An arginine on a helix of the target, an ArsR family transcriptional regulator from Alteraurantiacibacter, lies within reach of the heavy-chain loops of the antibody Fv that serves as the starting binder. Every structure and outcome here comes from a computer model, and nothing has been measured in the laboratory.

Target sequence: MNESLDPKLDQAFAALSDPTRRAILRQLARGEASVGEIALHHPISQPAISRHLKVLEEAGLVETVRSAQARPRRLRPDGMVRAQRFLDEMAAYWPDRFDRLGQFLEQERDHK

Starting binder: VH: QVQLQQSGAELVKPGASVKLSCKASGYISTDYGMYWVKQRPGQGLEWIGEIIVDFGILNFNEKFKSKATLTVDKSSSTAYMQLSSLTSEDSAVYYCTRNDEKIYWGQGTLVTVSA VL: DIQMTQSPASLSVSVGETVTITCRASENINYDLAWYQQKQGKSPQLLVYAAKKLEDGVPSRFSGSGSGTQYSLKINSLQSEDFGSYYCQHGDEDPYTFGGGTKLEIK

A model of the two together, with the target as the first chain:
């Protein structure tokens, strides 16, 4: 797979780059909610929340739960995997930072 | 502080096409999302469709899927709607609207289809 | 698609009266409802969102209520600037359909 041409990865980070969308994700981490229920907790209008949720769904971070009586939104269980994998790959290039943190934490334990 | 300026009134013949524009100014959002609404006298408001080009979002009310084509020119912050195969049923005021922190409406464009 | 049934289609009322407009959704929309005002010759303007929250700058004589499939917009002590048309719209999922509208006229 050519990692430099990954439009789904681009969408995931673009979706995460907005503070309102990150706040929506934090709310949905506490439980599923309808568009209107989400709007009750945000200082922006309900139609704007609908647009943000559409973006989050297209990016694969959120899904609509379909039942006979409701269509709440919830986090997709696998929604963060692509972005997390990229961040994990980049962390492999920062061994000095992790080694220094580990040495610091061991040093703090020794002085306790 | 966002303003949506729509193109001027159109008088067109049946069977023709027309392309309406909606230019955003004031504050430039990076997603450039826009949706469109139709209003005929006595018919109320109808949602036509939406476009958010950076996310590949292009959705229509099924009623308008073969009638309307939505595009965005990001460099000019201008959204377009082309209406094809015009009939008298297409005579209406067409609004663009943008749903950021607040909802902004354009002033509307009157399209008159006259034989 | 979710259908929005709005009533009444028109009202003829006097300044100072209290008006209630209703909107029924064909499916549960869980507060996913907005109310718009449209004055003659103007674009629609948002009044209420999330069924019950007033948009900034909207007078407190407007109030929204409801849940599930049944929603209302109430205008207490009607003012002359309140005449025009009113529309509900759901925001649950596309198409985001509007109610048929209510024309509020001076008696």
């Amino acid at each position: 797979m050519n990692e430099s041409l990954d439009p789904k990865l681009d969408q995931a980070f673009a979706a995460l780059s907005d503070p309102t969308r990150r706040a929506i994700l934090r709310q949905l981490a506490r439980g599923e909610a309808s568009v209107g229920e989400i709007a009750l907790h945000h200082p922006i209008s309900q139609p704007a929340i609908s647009r943000h949720l559409k973006v989050l769904e297209e990016a694969g971070l959120v899904e609509t739960v379909r039942s006979a009586q409701a269509r709440p939104r919830r986090l997709r269980p696998d929604g963060m995997v692509r972005a997390q994998r990229f961040l994990d790959e980049m962390a492999a290039y920062w061994p000095d930072r992790f080694d220094r943190l580990g040495q610091f934490l061991e040093q703090e334990r020794d002085h306790k | 502080q966002v303003q949506l300026q729509q193109s001027g009134a159109e008088l067109v013949k049946p069977g023709a096409s027309v392309k309406l524009s909606c230019k955003a100014s004031g504050y430039i959002s990076t997603d450039y999302g826009m949706y469109w609404v139709k209003q005929r006298p006595g018919q109320g408001l109808e949602w036509i469709g939406e476009i958010i080009v950076d996310f590949g979002i292009l959705n229509f009310n099924e009623k308008f899927k073969s009638k309307a084509t939505l595009t965005v020119d990001k460099s000019s912050s201008t959204a377009y709607m082309q209406l094809s195969s015009l009939t008298s049923e297409d005579s209406a005021v067409y609004y663009c609207t943008r749903n950021d922190e607040k909802i902004y409406w354009g002033q509307g464009t009157l399209v008159t289809v006259s034989a | 698609d979710i259908q929005m049934t709005q009533s009444p289609a028109s009202l003829s009322v006097s300044v100072g009266e209290t008006v209630t407009i209703t909107c029924r959704a064909s499916e549960n929309i869980n507060y996913d409802l907005a109310w718009y005002q449209q004055k003659q010759g103007k674009s629609p303007q948002l009044l209420v969102y999330a069924a019950k929250k007033l948009e900034d700058g909207v007078p407190s004589r407007f109030s929204g209520s409801g849940s599930g499939t049944q929603y209302s917009l109430k205008i207490n002590s009607l003012q002359s600037e309140d005449f025009g048309s009113y529309y509900c719209q759901h925001g649950d999922e596309d198409p985001y359909t509007f109610g048929g509208g209510t024309k509020l006229e001076i008696k």

Numbering runs sequentially along each chain, not by an antibody scheme. The arginine is the target's Arg51. Binder residues are marked heavy-chain or light-chain, and all others are the target's. Each step is compared with the reference, the best design so far, beginning with the starting binder.

## Step 1: A ring in CDR-L3

Problem: Light-chain Gly91 hydrogen bonds through its backbone to the target's Ser50. If we introduce Gly91Tyr, should we expect the binder to improve?

Solution: No, expect a decline. The model cannot place the variant on the target with confidence. A large ring may lack room here. The reference stands.

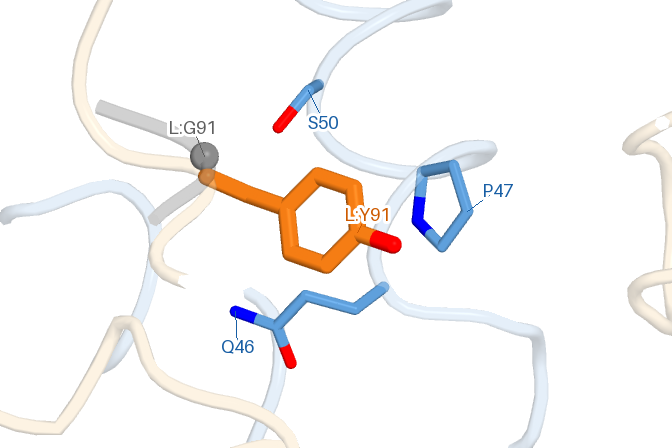
Light-chain Gly91Tyr, with the old residue in gray, the new one in orange, and the target's Gln46, Pro47 and Ser50 in blue. Throughout, dashed lines are the polar contacts of just the one model drawn; only those that persist from model to model count as bonds in the text.

## Step 2: Two light-chain loops

Problem: Light-chain Lys52 rests against the target's Leu40, and light-chain Gly91 bonds to Ser50. Is Lys52Leu + Gly91Asn likely to strengthen binding?

Solution: No, it is predicted to be neutral, and neither replacement is kept. The leucine only grazes Leu40. The asparagine retains the backbone bond and reaches Gln46 and Pro47, suggesting room for a modest side chain.

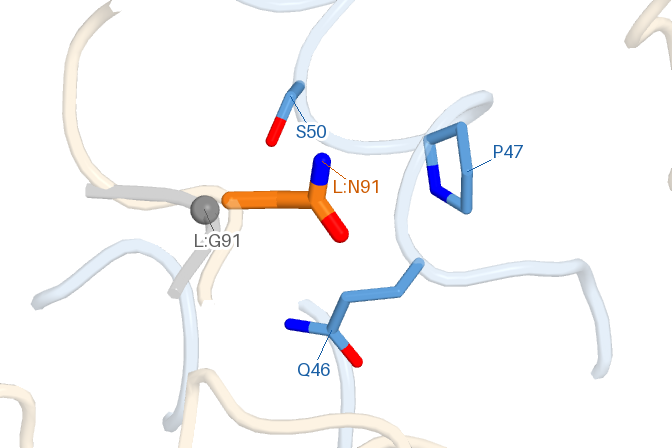
Light-chain Gly91Asn beside the target's Gln46, Pro47 and Ser50.

## Step 3: The asparagine alone

Problem: Light-chain Gly91 offers the target's Ser50 only its backbone. Does Gly91Asn alone tend to improve or spoil binding?

Solution: In the prediction it does neither, so the reference stays. The Ser50 bond and the new contacts with Gln46 and Pro47 recur. By comparison, light-chain Lys52Leu apparently made little difference in step 2.

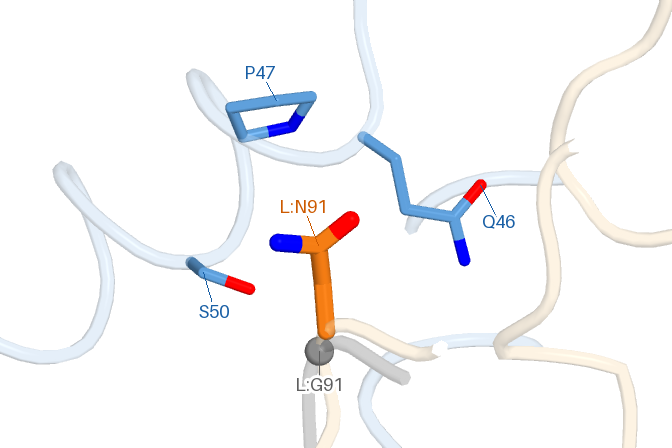
Light-chain Gly91Asn with the target's Gln46, Pro47 and Ser50.

## Step 4: Acids to amides

Problem: Heavy-chain Asp31 forms a salt bridge with the target's Arg51, while heavy-chain Asp54 has no steady partner. Light-chain Asp32 lies against Val35 and Gly36, bonding to their backbone and, through its own, to Gln46. Would heavy-chain Asp31Asn + Asp54Asn + light-chain Asp32Asn be considered affinity-maturing?

Solution: No, predicted affinity erodes sharply, and the set is dropped. No reliable bound structure emerges. Losing the charge facing Arg51 could matter, but the three effects cannot be separated.

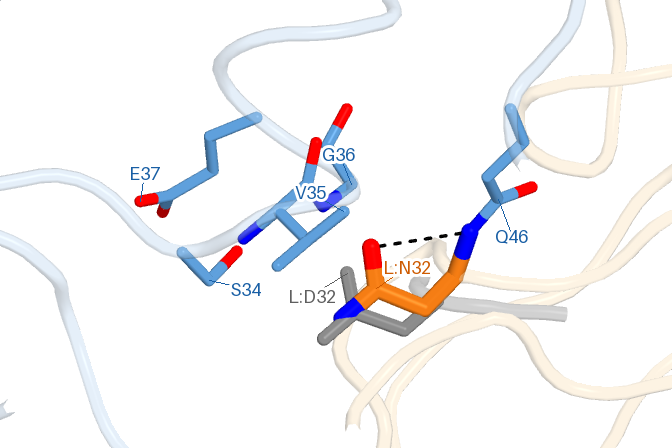
Light-chain Asp32Asn near the target's Val35, Gly36 and Gln46.

## Step 5: CDR-H2 and CDR-L1

Problem: Heavy-chain Ile57 leans on the target's Val55 and Glu58, heavy-chain Asn59 brushes Lys54, and light-chain Asp32 bonds to Val35, Gly36 and Gln46. Does heavy-chain Ile57Ala + Asn59Asp + light-chain Asp32Val favour binding or disfavour it?

Solution: It strongly disfavours predicted binding and is discarded. The placement is too uncertain to show contacts. Alanine offers less nonpolar surface, and valine's side chain cannot hydrogen bond, but no single cause is established.

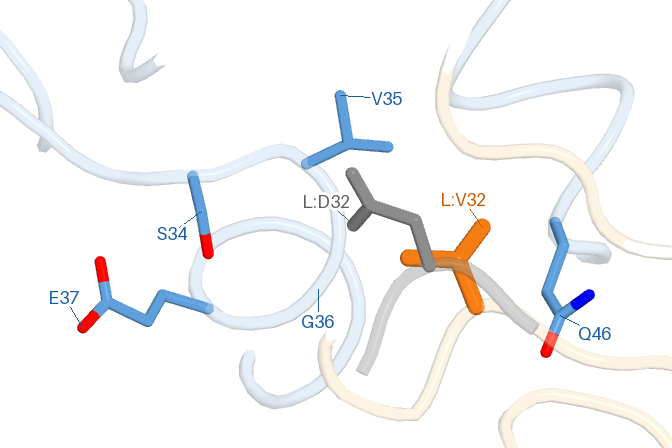
Light-chain Asp32Val near the target's Val35, Gly36 and Gln46.

## Step 6: An isomer in CDR-H3

Problem: Heavy-chain Ile103 touches the target's Ser45 and Pro47. If we introduce Ile103Leu, should we expect the binder to improve?

Solution: No, expect no meaningful change. Leucine loses Ser45 but still covers Pro47, whose nonpolar ring probably suits either isomer. Isoleucine stays.

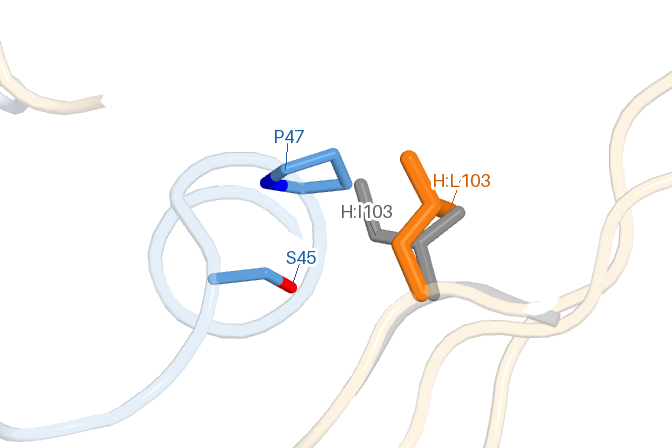
Heavy-chain Ile103Leu with the target's Ser45 and Pro47.

## Step 7: A hydroxyl in CDR-L1

Problem: Light-chain Asp32 presses against the target's Val35 and Gly36 and hydrogen bonds to both and to Gln46. Is Asp32Ser likely to strengthen binding?

Solution: Yes, the model predicts so, and this becomes the reference. Serine keeps just the bond to the Gly36 backbone, while light-chain Asn28 gains contact with Ala70. A small, neutral hydroxyl may fit the start of this helix without the cost of burying a charge.

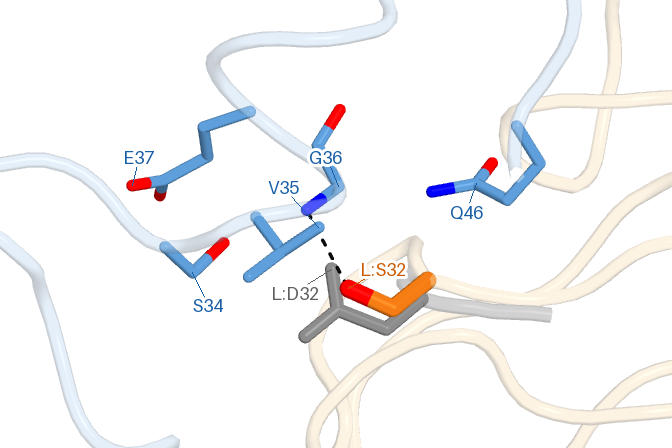
Light-chain Asp32Ser beside the target's Val35, Gly36 and Gln46.

## Step 8: CDR-L3 in a new setting

Problem: With light-chain Ser32 in place, light-chain Gly91 still bonds to the target's Ser50. Does Gly91Asn now tend to improve or spoil binding?

Solution: It seems to do neither in the model and is not kept. Asparagine retains the bond and touches Gln46, which also gains a backbone bond from light-chain Leu33. These additions apparently count for little.

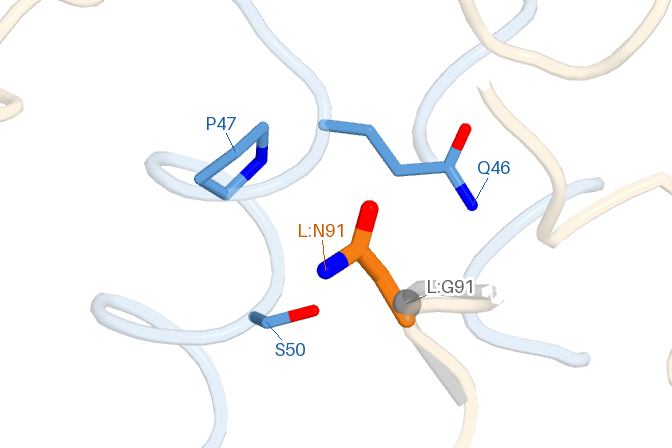
Light-chain Gly91Asn near the target's Gln46, Pro47 and Ser50.

## Step 9: An acid and two rings

Problem: Light-chain Asn30 bonds to the target's Ser34 and Glu37, light-chain Ser32 bonds to Gly36, and light-chain Asp92 pairs with Arg71 and Arg73. Would Asn30Asp + Ser32His + Asp92Trp be considered affinity-maturing?

Solution: No, computed affinity falls steeply, and the reference holds. The model finds no convincing arrangement. An acid beside Glu37, crowding by the rings and lost salt bridges are all possible causes.

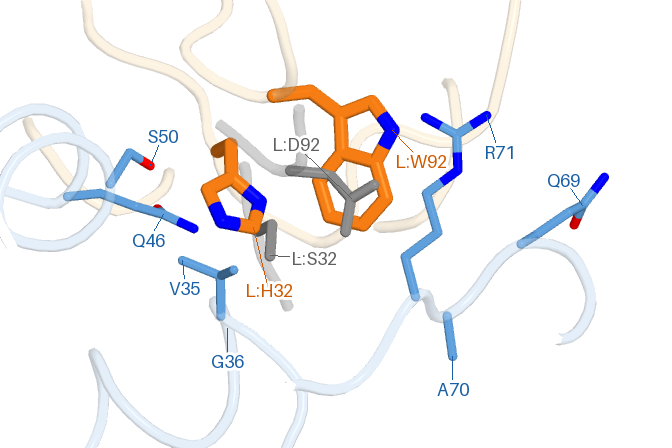
Light-chain Ser32His + Asp92Trp, with target residues including Gly36, Gln46 and Arg71.

## Step 10: A shorter polar side chain

Problem: Light-chain Asn30 hydrogen bonds to the target's Glu37 and, by its backbone, to Ser34. Does Asn30Ser favour binding or disfavour it?

Solution: Neither, the prediction suggests. Both bonds survive, so a hydroxyl can probably stand in for the amide. The reference is unchanged.

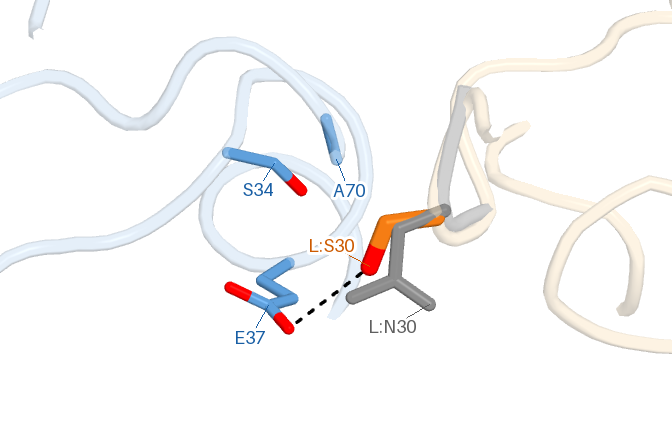
Light-chain Asn30Ser with the target's Ser34, Glu37 and Ala70.

## Step 11: A proline in CDR-L1

Problem: Light-chain Glu27 forms a salt bridge with the target's Arg71. If we introduce Glu27Pro, should we expect the binder to improve?

Solution: No, expect much the same result, so glutamate stays. Proline rests against Arg71 instead. Farther away, heavy-chain Ile52 gains Val55 and heavy-chain Glu50 loses its salt bridge to Lys54. The Arg71 pairing seems dispensable, perhaps because light-chain Asp92 also supplies a charge there.

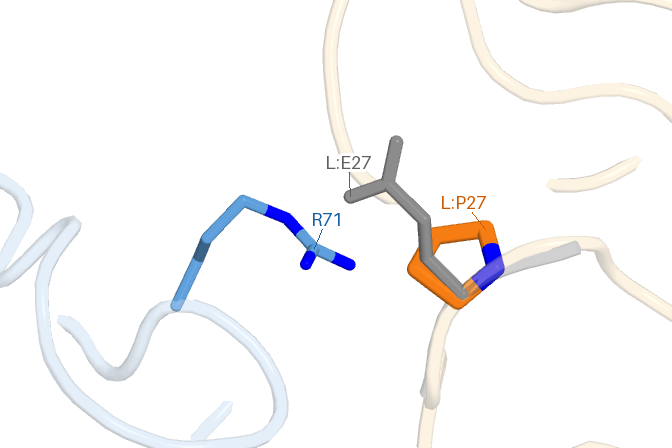
Light-chain Glu27Pro beside the target's Arg71.

## Step 12: Two heavy-chain asparagines

Problem: Heavy-chain Asn59 only skims the target's Lys54, while heavy-chain Asn99 touches Pro47 and hydrogen bonds to Arg51. Is Asn59Leu + Asn99Asp likely to strengthen binding?

Solution: Yes, stronger binding is predicted, and both enter the reference. Leucine lies against Lys54, although heavy-chain Glu50 loses its salt bridge there. Aspartate keeps Pro47 and forms a salt bridge with Arg51. Covering the lysine's hydrocarbon stem and matching the arginine's charge could each help, but neither is tested alone.

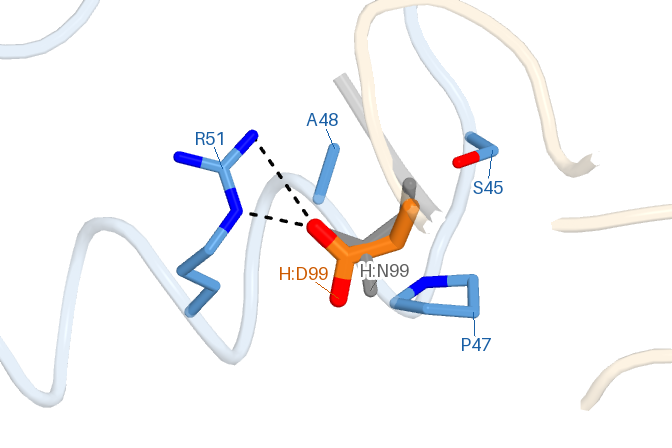
Heavy-chain Asn99Asp near the target's Pro47, Ala48 and Arg51.

## Step 13: CDR-L1 revisited

Problem: In this reference, light-chain Asn30 bonds to the target's Ser34 and Glu37 and also leans on Glu37. Does Asn30Ser tend to improve or spoil binding?

Solution: Neither is predicted, and it is set aside. Serine preserves the bonds, which probably matter more than the close packing it gives up against Glu37.

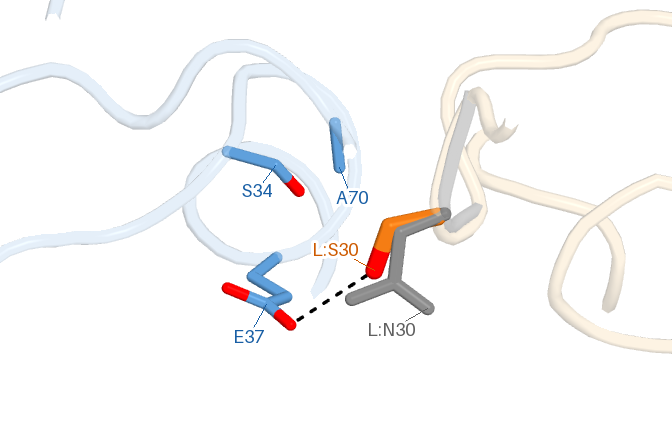
Light-chain Asn30Ser near the target's Ser34, Glu37 and Ala70.

## Step 14: CDR-L3 revisited

Problem: Light-chain Gly91 retains its backbone bond to the target's Ser50. Would Gly91Asn be considered affinity-maturing in this reference?

Solution: No, predicted affinity stays flat, and glycine remains. Asparagine keeps the bond and meets Gln46 and Pro47, while light-chain Tyr49 loses Ile44 and light-chain Tyr96 loses Ser50. Gains and losses may cancel.

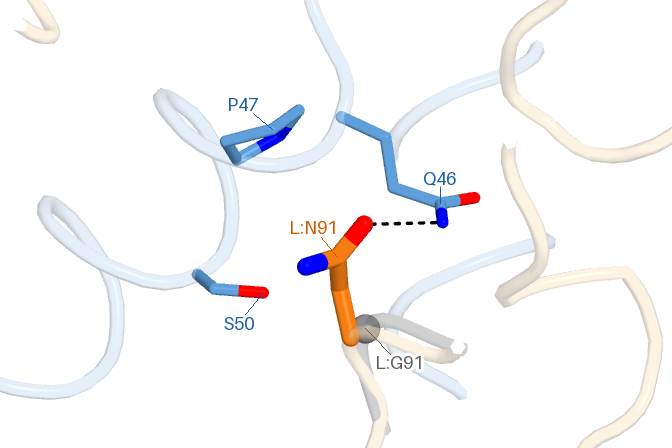
Light-chain Gly91Asn against the target's Gln46, Pro47 and Ser50.

## Step 15: Serine to aspartate

Problem: Light-chain Ser32 hydrogen bonds to the backbone of the target's Gly36. Does Ser32Asp favour binding or disfavour it?

Solution: It disfavours modelled binding, so serine stays. Aspartate presses on Val35 and Gly36 and bonds to Gln46, but the Gly36 bond disappears, as does the bond from light-chain Asn28 to Gln69. As in step 7, the smaller neutral residue seems to fit better despite touching less.

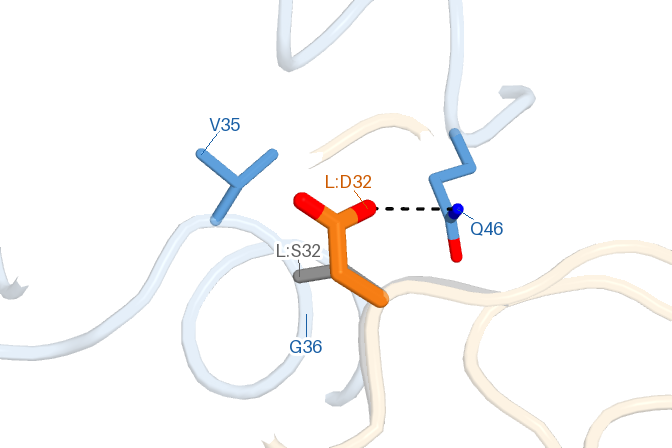
Light-chain Ser32Asp with the target's Val35, Gly36 and Gln46.

## Step 16: Three loops at once

Problem: Heavy-chain Asp54 has no lasting target contact, light-chain Asn30 bonds to the target's Ser34 and Glu37, and light-chain Gly91 bonds to Ser50. If we introduce heavy-chain Asp54Leu + light-chain Asn30Ser + Gly91Asn, should we expect the binder to improve?

Solution: Yes, improvement is expected, and all three join the reference. Leucine settles on Val55, neighbouring heavy-chain Phe55 gains Gln11 and Glu58, and the light-chain bonds persist. Each light-chain replacement is neutral alone, which hints at the new nonpolar contact, but a joint effect remains possible.

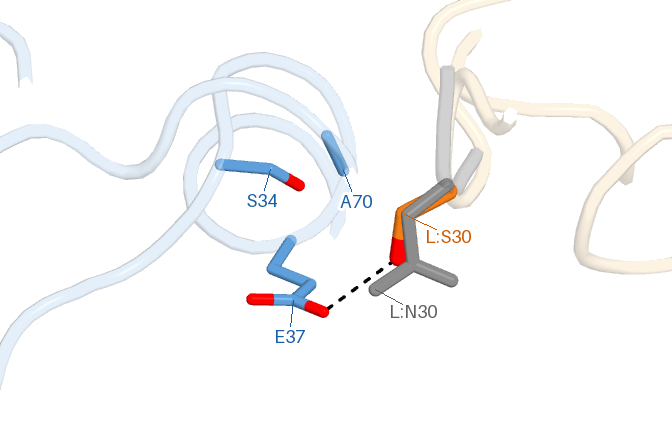
Light-chain Asn30Ser beside the target's Ser34, Glu37 and Ala70.

## Step 17: A ring and a charge reversal

Problem: Light-chain Ser30 bonds to the target's Ser34 and Glu37, and light-chain Lys52 rests on Leu40. Is Ser30Tyr + Lys52Glu likely to strengthen binding?

Solution: No, it is predicted to weaken it, and both are dropped. Tyrosine spreads over Ser34, Glu37 and Ala70 but bonds to Glu37 only backbone to backbone. Glutamate still touches Leu40. Light-chain Glu93 trades salt bridges with Lys54 and Arg73 for one with Arg71. The contacts do not reveal which replacement is responsible.

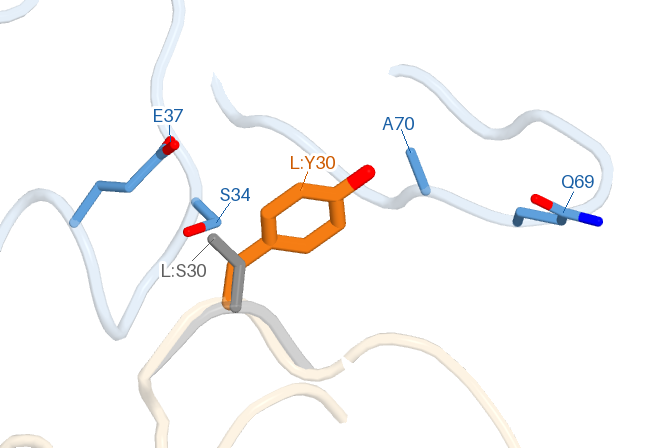
Light-chain Ser30Tyr with the target's Ser34, Glu37, Gln69 and Ala70.

## Step 18: Trimming side chains

Problem: Heavy-chain Phe55 covers the target's Gln11, Ala14, Val55, Glu58 and Ala59. Light-chain Tyr31 touches Gly36 and Leu40, and light-chain Asp92 pairs with Arg71 and bonds through its backbone to Arg73. Does heavy-chain Phe55Leu + light-chain Tyr31Phe + Asp92Ala tend to improve or spoil binding?

Solution: The prediction shows neither, and the reference stands. Leucine loses Ala14 and Ala59, phenylalanine keeps the tyrosine's contacts, and alanine retains only the backbone bond. New contacts from light-chain Asn28 to Gln69 and Ala70 may offset the losses.

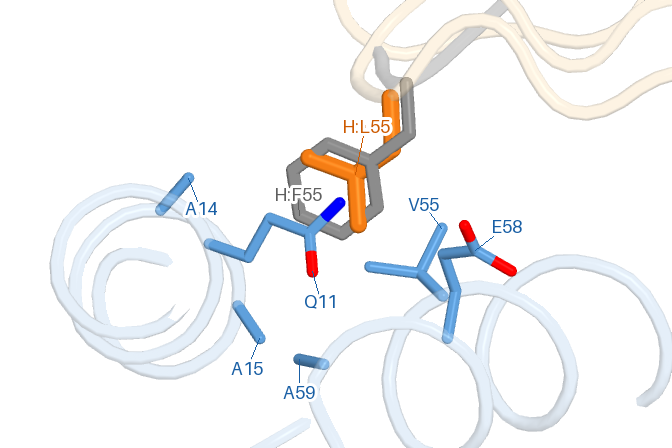
Heavy-chain Phe55Leu among target residues including Gln11, Ala14, Val55 and Glu58.

## The resulting design

The best design comes from step 16. It carries heavy-chain Asp54Leu + Asn59Leu + Asn99Asp and light-chain Asn30Ser + Asp32Ser + Gly91Asn. It is predicted to bind far better than the starting binder, with a confidently modelled interface.

Final binder: VH: QVQLQQSGAELVKPGASVKLSCKASGYISTDYGMYWVKQRPGQGLEWIGEIIVLFGILLFNEKFKSKATLTVDKSSSTAYMQLSSLTSEDSAVYYCTRDDEKIYWGQGTLVTVSA VL: DIQMTQSPASLSVSVGETVTITCRASENISYSLAWYQQKQGKSPQLLVYAAKKLEDGVPSRFSGSGSGTQYSLKINSLQSEDFGSYYCQHNDEDPYTFGGGTKLEIK

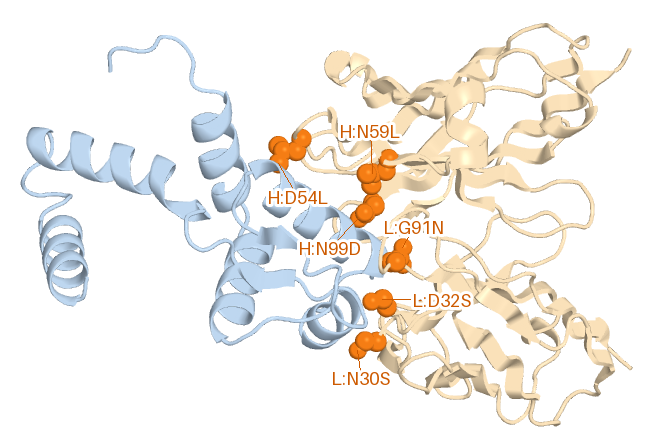
The whole final complex, with the target in pale blue, the binder in pale orange and the side chains that differ from the start as orange spheres.

## What this target wants

The predictions favour acids around the target's Arg51, supplied by heavy-chain Asp31 and Asp99. They also favour nonpolar cover for Lys54, Val55 and Glu58, from heavy-chain Ile52, Leu54, Phe55, Ile57 and Leu59. Both preferences rest on combined replacements. Over Pro47, heavy-chain position 103 accepts isoleucine or leucine.

The best-isolated preference is for small, neutral serine over aspartate at light-chain position 32, against the target's Gly36. Light-chain position 30 takes serine or asparagine to bond with Glu37, and light-chain position 91 takes glycine or asparagine beside Ser50. Light-chain Tyr31, Tyr49 and CDR-L2 cover the stretch from Gly36 to Gln46. Light-chain acids meet Lys54, Arg66, Arg71 and Arg73, though those at light-chain positions 27 and 92 each appear replaceable.

The predictions argue against tyrosine at light-chain position 91 and aspartate at light-chain position 32. Less certainly, because they come only in combinations, they discourage rings at light-chain positions 30, 32 and 92, an acid facing Glu37, neutralising heavy-chain Asp31 and shortening heavy-chain Ile57. In these models, a side chain that suits its surroundings counts for more than one that simply touches more of the target.